# Editing a nanobody against a RelE/ParE family toxin

The target is a type II toxin-antitoxin system RelE/ParE family toxin from Coriobacteriales, possibly a single domain of it.

Target sequence: MDKLYATKKLEEICTDEKKCRRMRPDIAKGIKLRHNALETAYDLDDLTSLDLGGRWHQLHGNRKNQWAGKLTKNYRIIVEPINGSIKVTEIEKTTDKASAIKVISIEDYH

Starting nanobody, numbered sequentially like the target rather than by an antibody scheme: QVQLVESGGGLVQVGGSLRLSCVVSGSIDDDYSIGWYRQAPGKRREMVADILARDKTKYAGSVKGRFTISRDNAKKTSYLQMNNVKPEDTGVYYCRLIFDGDYWGQGTQVTVSS

In silico complex, binder last:
């Protein structure tokens, strides 16, 4: 999937492995694993089968468009699908299929 | 505390133009995303346009070429220029900001009349 980032700080943590290991050694391994899976997966549904270690799950309520992937026991990476991506497939889900995702936060689930 | 106030909604005729504004108040730097979402009656809320990291922009396919998103960091304001509006553009338009949290405005109504 194509990835977009809500902030430059998120982009740096996700894409600069050396900086991530220096700044956030606690989540760096998890970030690499989840980010590689996001790169490889066709869509969010595919991601749950592809990346079992990520324990990817859809959030509830007003966050039900968002998905969480495991970084550590307590930390999660939060993403959501983007409609109207750079490369749109013929099929929009409505069952729509997302062609890109937005990385929106790293959260402490304690 | 970050707050968002939308303005500029109202009644517009098919083929007309409208400009929405979203003013951000509170303590933020320039490293944020800001976007516009809309919800038509009986429909889910959908992304219309986003400005993301490094000013990368995304548009919903239904508005591409007709709507333009912009921002003015000095004024902490985002604009949605809506041109050549269609009846399908009717709905409540929400501003969304992602910074240290995920913030939404209260929405502004846009009604496209024939």

All structures and binding outcomes here come from computation, not from experiment.

## Variant 1: L52W

With L52W in the binder's CDR2, predicted affinity fell relative to the starting design. Leucine had rested against the target's L4 and K102, and tryptophan kept both while also reaching I82. The added contact does not explain the loss, though the large indole may have been an awkward fit. The starting design remained the reference, the best design so far.

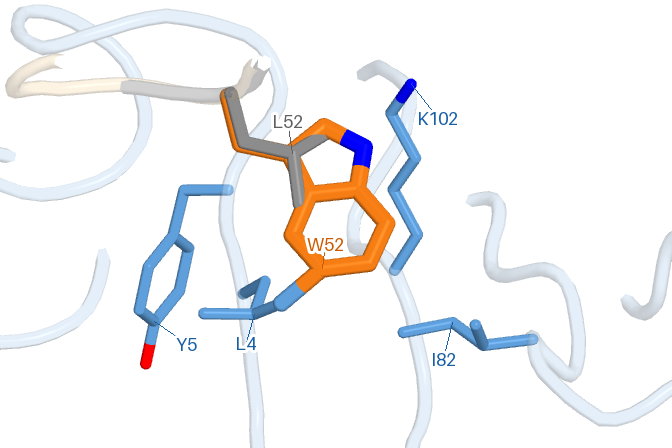
L52W near target L4, Y5, I82 and K102, with the old side chain in gray, the new one in orange and target residues in blue. The close-ups each come from a single predicted structure, whose polar contacts are dashed; the text counts only contacts that most of the models share.

## Variant 2: D31Q

D31Q, in CDR1, ranked far lower than the reference. Aspartate had lain against target T7 and K8 and hydrogen-bonded to the backbone of K8 and K9. A short carboxylate suits backbone NH groups at the start of a helix, whereas glutamine is longer and neutral. The variant could not be placed reliably on the target, so that explanation is an inference.

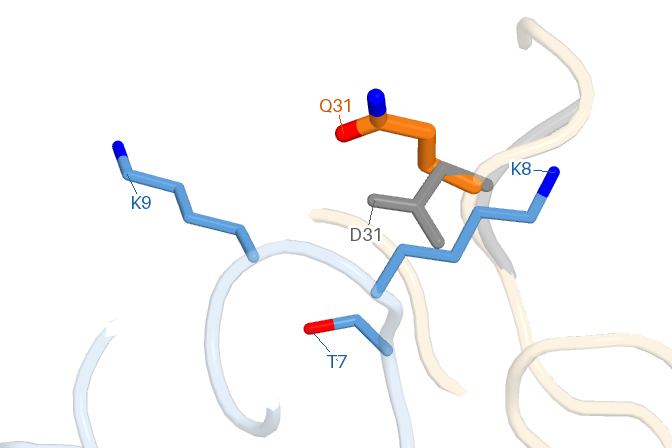
D31Q beside target T7, K8 and K9.

## Variant 3: A53F+R96S

Pairing A53F in CDR2 with R96S in CDR3 was expected to hurt badly, and no trustworthy complex emerged. Binder A53 had sat against target Y5 and T7, sharing a backbone hydrogen bond with Y5, while R96 formed a salt bridge with target E80. Phenylalanine may have crowded the backbone pairing, and serine could not replace the charge. Either edit could have been responsible.

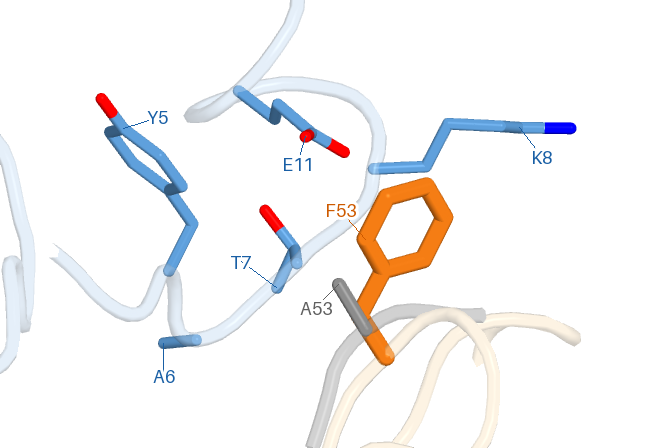
A53F with target Y5, A6, T7, K8 and E11.

## Variant 4: L52Y+K56R

Predicted affinity rose with L52Y+K56R, both in CDR2, and this became the reference. Tyrosine kept leucine's contacts with target L4 and K102 and added I82. Arginine settled against L4, which lysine had only grazed, and binder I98 gained contact with K102.

Tryptophan at 52 had reached the same three residues and ranked lower, so touching I82 cannot be the whole explanation. The smaller ring may have fitted better, or the arginine may have supplied the gain.

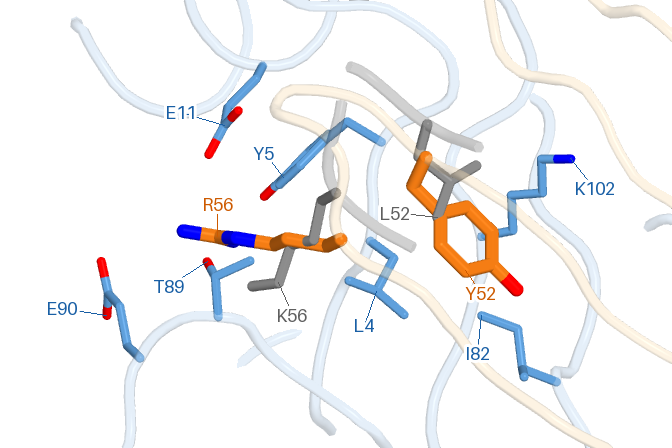
L52Y+K56R among target residues including L4, Y5, E11, I82 and K102.

## Variant 5: D50R

D50R sent predicted affinity sharply down. This CDR2 aspartate had formed a salt bridge with target K102. Arginine would replace that attraction with a bulky positive group facing the lysine, a likely reason why the binding mode became uncertain.

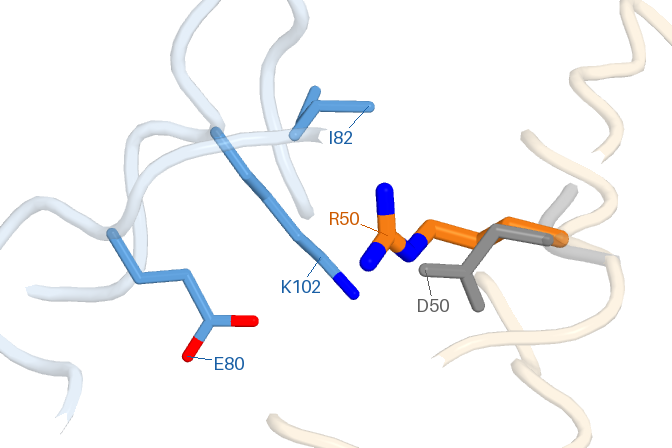
D50R laid onto the earlier design's pose, with target E80, I82 and K102.

## Variant 6: S33D

The CDR1 edit S33D ranked far lower, with no dependable placement on the target. Serine had nestled against target A6, paired with it backbone to backbone, and hydrogen-bonded to K102. Aspartate might seem a natural partner for that lysine, but the site probably had little room for a larger, charged group, especially with binder D50 already engaging K102.

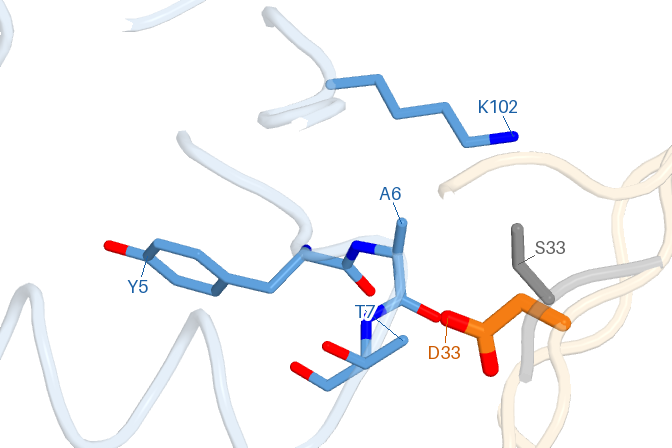
S33D laid onto the earlier design's pose, with target Y5, A6, T7 and K102.

## Variant 7: T57G

T57G in CDR2 was expected to hurt severely and left the complex poorly defined. Threonine had made no consistent contact with the target, so contacts do not explain this result. Glycine's flexibility may have loosened the stretch that holds the neighboring binder residues in place.

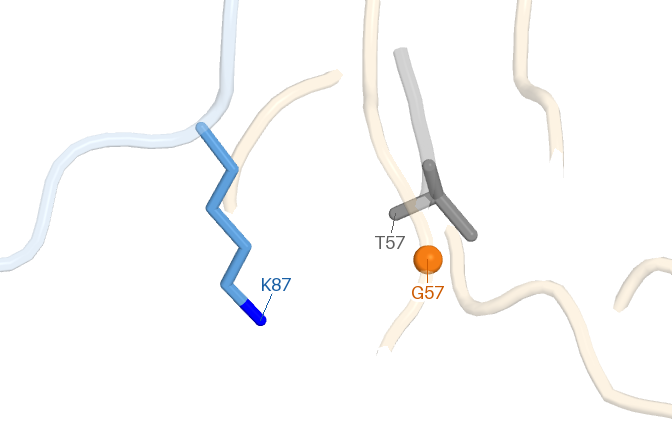
T57G with target K87.

## Variant 8: R54N+T57V

Predicted affinity dropped steeply for R54N+T57V in CDR2. Arginine had leaned on target K8 and formed a salt bridge with E11. The nanobody now adopted a different pose, with asparagine touching target S49 and L50 and hydrogen-bonding to D46 and S49. Like threonine, valine at 57 had no lasting target contact. Losing the salt bridge is a plausible cause, but position 57 had already proved sensitive without touching the target.

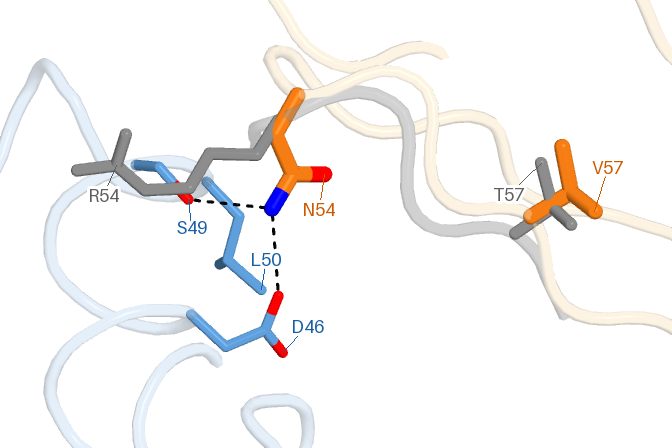
R54N+T57V, with the old binder laid onto the new pose near target D46, S49 and L50.

## Variant 9: S33H

S33H ranked far below the reference. Histidine still touched target A6 and hydrogen-bonded to K102, now also pressing against that lysine. However, the pose shifted, the backbone hydrogen bond with A6 disappeared, and binder I98 lost contact with K102. Together with S33D, this suggests that a small side chain here lets the two backbones meet.

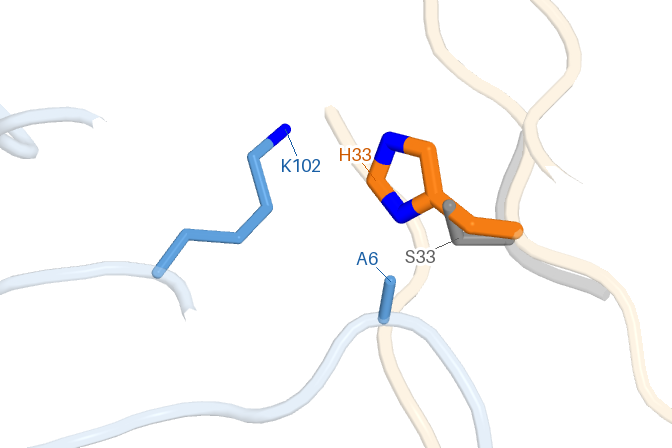
S33H beside target A6 and K102.

## Variant 10: R56K+I98T

R56K in CDR2 plus I98T in CDR3 left predicted affinity about unchanged, and the reference was retained. Lysine traded arginine's contact with target L4 for a salt bridge to E11. Threonine kept isoleucine's contacts with A6 and I104 but not K102.

As the pose shifted, binder framework residue M47 met target I82 and N83, while Y52 lost I82 and K102. One like-charge pairing vanished (binder R44 with target K64) and another appeared (binder D102 with target E80). Gains and losses may have canceled.

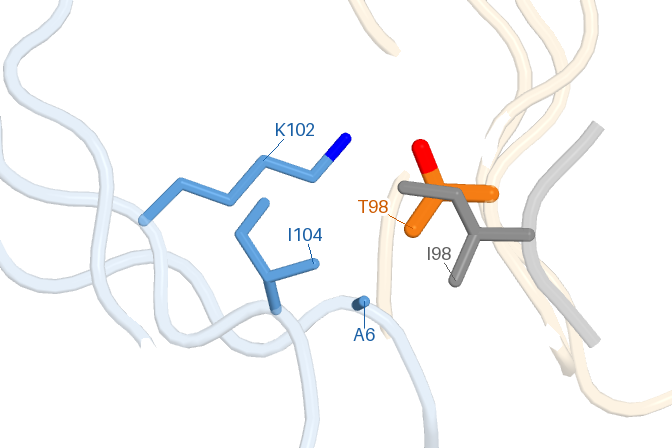
I98T with target A6, K102 and I104.

## Variant 11: I98F

A large fall in predicted affinity followed I98F. Isoleucine had fitted against target A6, K102 and I104, and phenylalanine kept only the last two. Binder D50 also lost its salt bridge to K102, although R96 no longer sat close to that like charge. The ring may have disturbed the lysine's position, whereas the compact threonine had been tolerated in its paired edit.

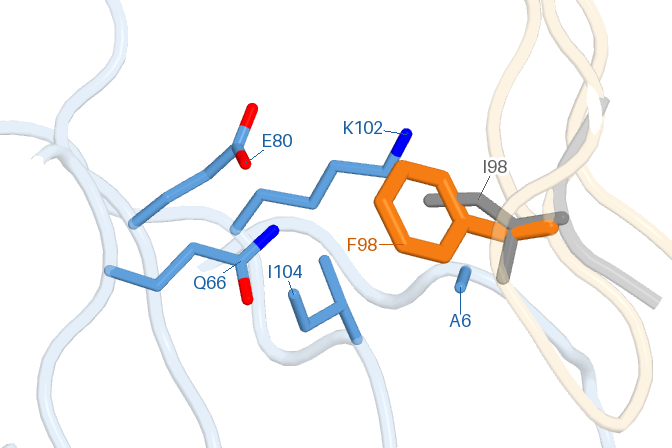
I98F among target A6, Q66, E80, K102 and I104.

## Variant 12: R54Y

R54Y ranked far lower and yielded no convincing bound arrangement. Tyrosine could in principle lie against target K8 as arginine had, but it could not form the salt bridge with E11. Both replacements at 54 removed the positive charge and fared poorly, suggesting that this acidic part of the helix favors a cation.

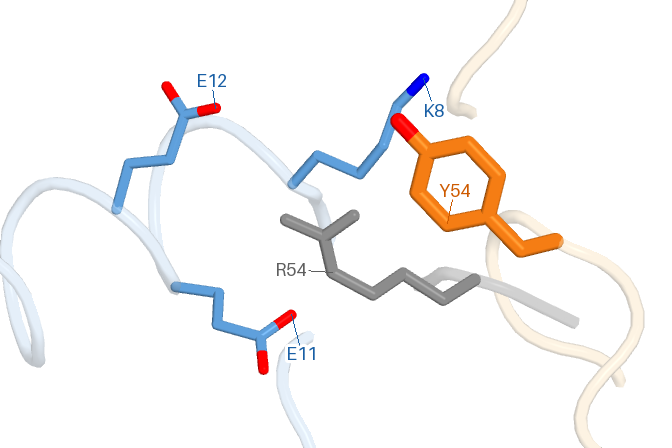
R54Y laid onto the earlier design's pose, with target K8, E11 and E12.

## Variant 13: K58Y

K58Y in CDR2 was expected to help, and it was carried into the new reference. Lysine had touched only target L4, while tyrosine spanned L4, I82 and A100, a nonpolar patch well suited to an aromatic ring.

The pose shifted too. Binder M47 gained contact with I82 and a backbone hydrogen bond to N83, Y52 exchanged I82 and K102 for Y5, and binder R44 moved away from target K64. Much of this had also happened in variant 10 without a gain, which points toward the new ring's own packing.

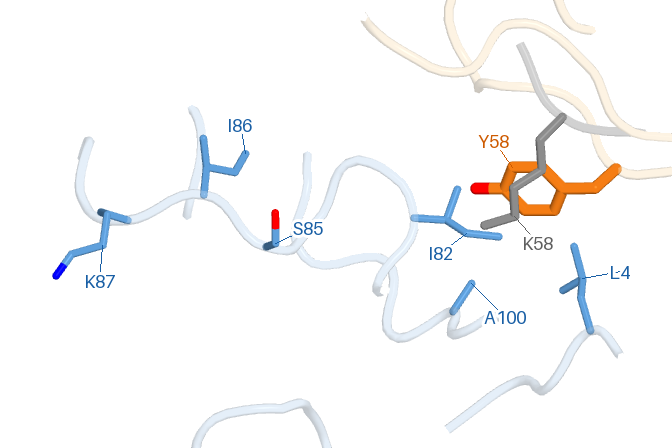
K58Y near target residues including L4, I82 and A100.

## Variant 14: D50T+Y58T

For D50T+Y58T, predicted affinity plunged and the docking became unreliable. Threonine at 50 removed the charge that had paired with target K102. At 58 it was probably too short to cover L4, I82 and A100 as tyrosine had. The two effects could not be separated.

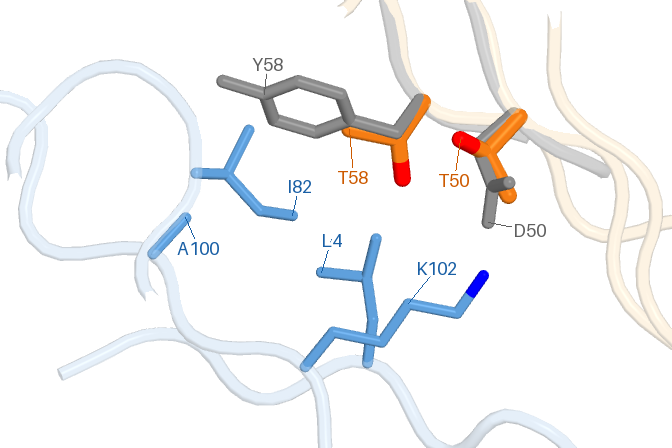
D50T+Y58T laid onto the earlier design's pose, with target L4, I82, A100 and K102.

## Variant 15: D31N

D31N ranked far lower than the reference. Asparagine kept the contact with target T7 and the hydrogen bond to K8's backbone, but its packing moved from K8 to K9 and the hydrogen bond to K9's backbone was lost. Binder D50 gained contact with L4, evidently too little to compensate. Since asparagine is nearly aspartate's size and glutamine had also fared poorly, the carboxylate itself appears to matter.

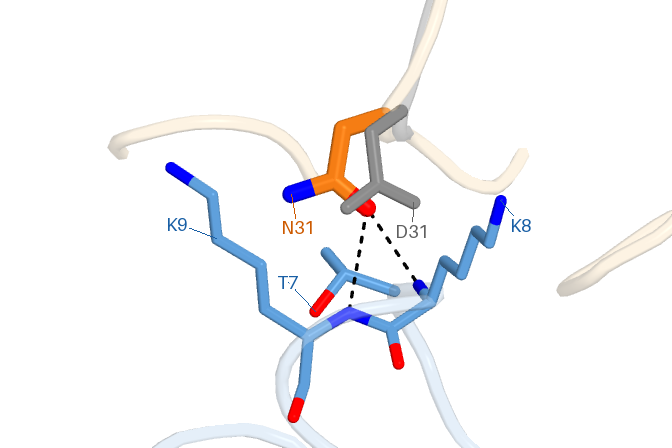
D31N beside target T7, K8 and K9.

## Variant 16: F99G

Predicted affinity rose with F99G in CDR3, making this the reference. Phenylalanine had only brushed target T7, and glycine did the same. The gains came elsewhere: binder D50 met target L4, and A53 met K8 and E11. Removing a bulky, little-used ring may have let the nanobody settle closer, or glycine may have eased the loop's conformation.

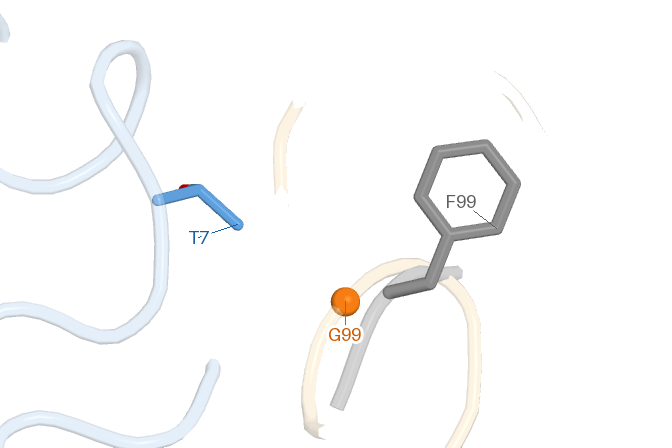
F99G near target T7.

## Variant 17: Y58R

Y58R was expected to weaken binding greatly. Tyrosine had covered target L4, I82 and A100 and, in this reference, hydrogen-bonded to S99. Arginine kept L4 and I82 and reached I86, but lost A100 and S99. The pose shifted, breaking binder M47's hydrogen bond to N83, D50's contact with L4 and A53's with E11. As the comparison with lysine had suggested, this patch seems to prefer a ring to a flexible, charged chain.

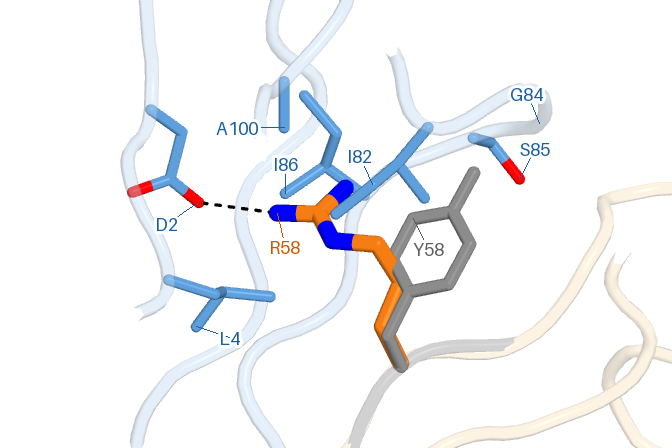
Y58R, with the old binder laid onto the new pose near target residues including L4, I82, I86 and A100.

## Variant 18: D102G

The CDR3 edit D102G ranked far lower. Aspartate had made only marginal contact with target Q66, and glycine made no stable contact. Yet the pose shifted, costing binder D31 its hydrogen bond to K9's backbone and R54 a salt bridge it had by then formed with target E12. The aspartate may have supported the shape of CDR3, since its direct contact hardly explains so large a loss.

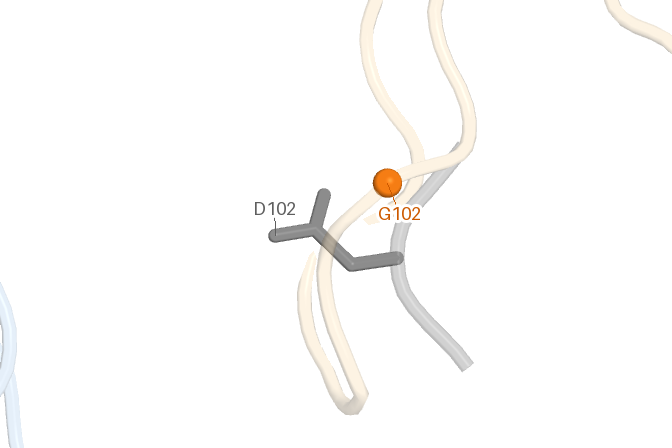
D102G, with the old binder laid onto the new pose and no target residue close enough to be drawn.

## What this target wants from a binder

The best design came from variant 16 and carried L52Y+K56R+K58Y+F99G. It ranked far above the start, with a confidently predicted interface.

Final sequence: QVQLVESGGGLVQVGGSLRLSCVVSGSIDDDYSIGWYRQAPGKRREMVADIYARDRTYYAGSVKGRFTISRDNAKKTSYLQMNNVKPEDTGVYYCRLIGDGDYWGQGTQVTVSS

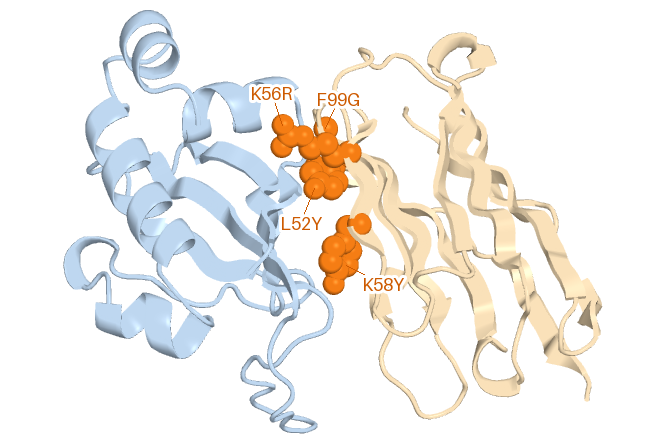
The whole final complex, with the target in pale blue, the binder in pale orange and side chains that differ from the start as orange spheres.

The predictions favor close backbone pairing with the target's Y5 and A6, made by binder A53 and S33. Small side chains seem to suit both, with clearer evidence at 33. At the start of the adjacent helix, they favor aspartate at binder 31, bonding to the backbone of target K8 and K9.

Complementary charges surrounded this core: binder D50 with target K102, R54 with E11 and E12, R56 with E11, and R96 with E80. Single edits support keeping D50 and R54, while positions 56 and 96 were only changed alongside others.

For the nonpolar surface, the predictions favor tyrosine at binder 58 over target L4, I82 and A100, and a compact branched residue at 98 against A6 and I104. Binder Y52 added packing on L4 and Y5, and M47 on I82, though neither contribution was isolated.

They argue against amides at binder 31, larger residues at 33, charge reversal at 50, tryptophan at 52, a positive charge at 58 and aromatic rings at 54 or 98. Sparse contact was no guarantee that a side chain was dispensable: glycine was predicted to help at 99 but to hurt greatly at 57 and 102.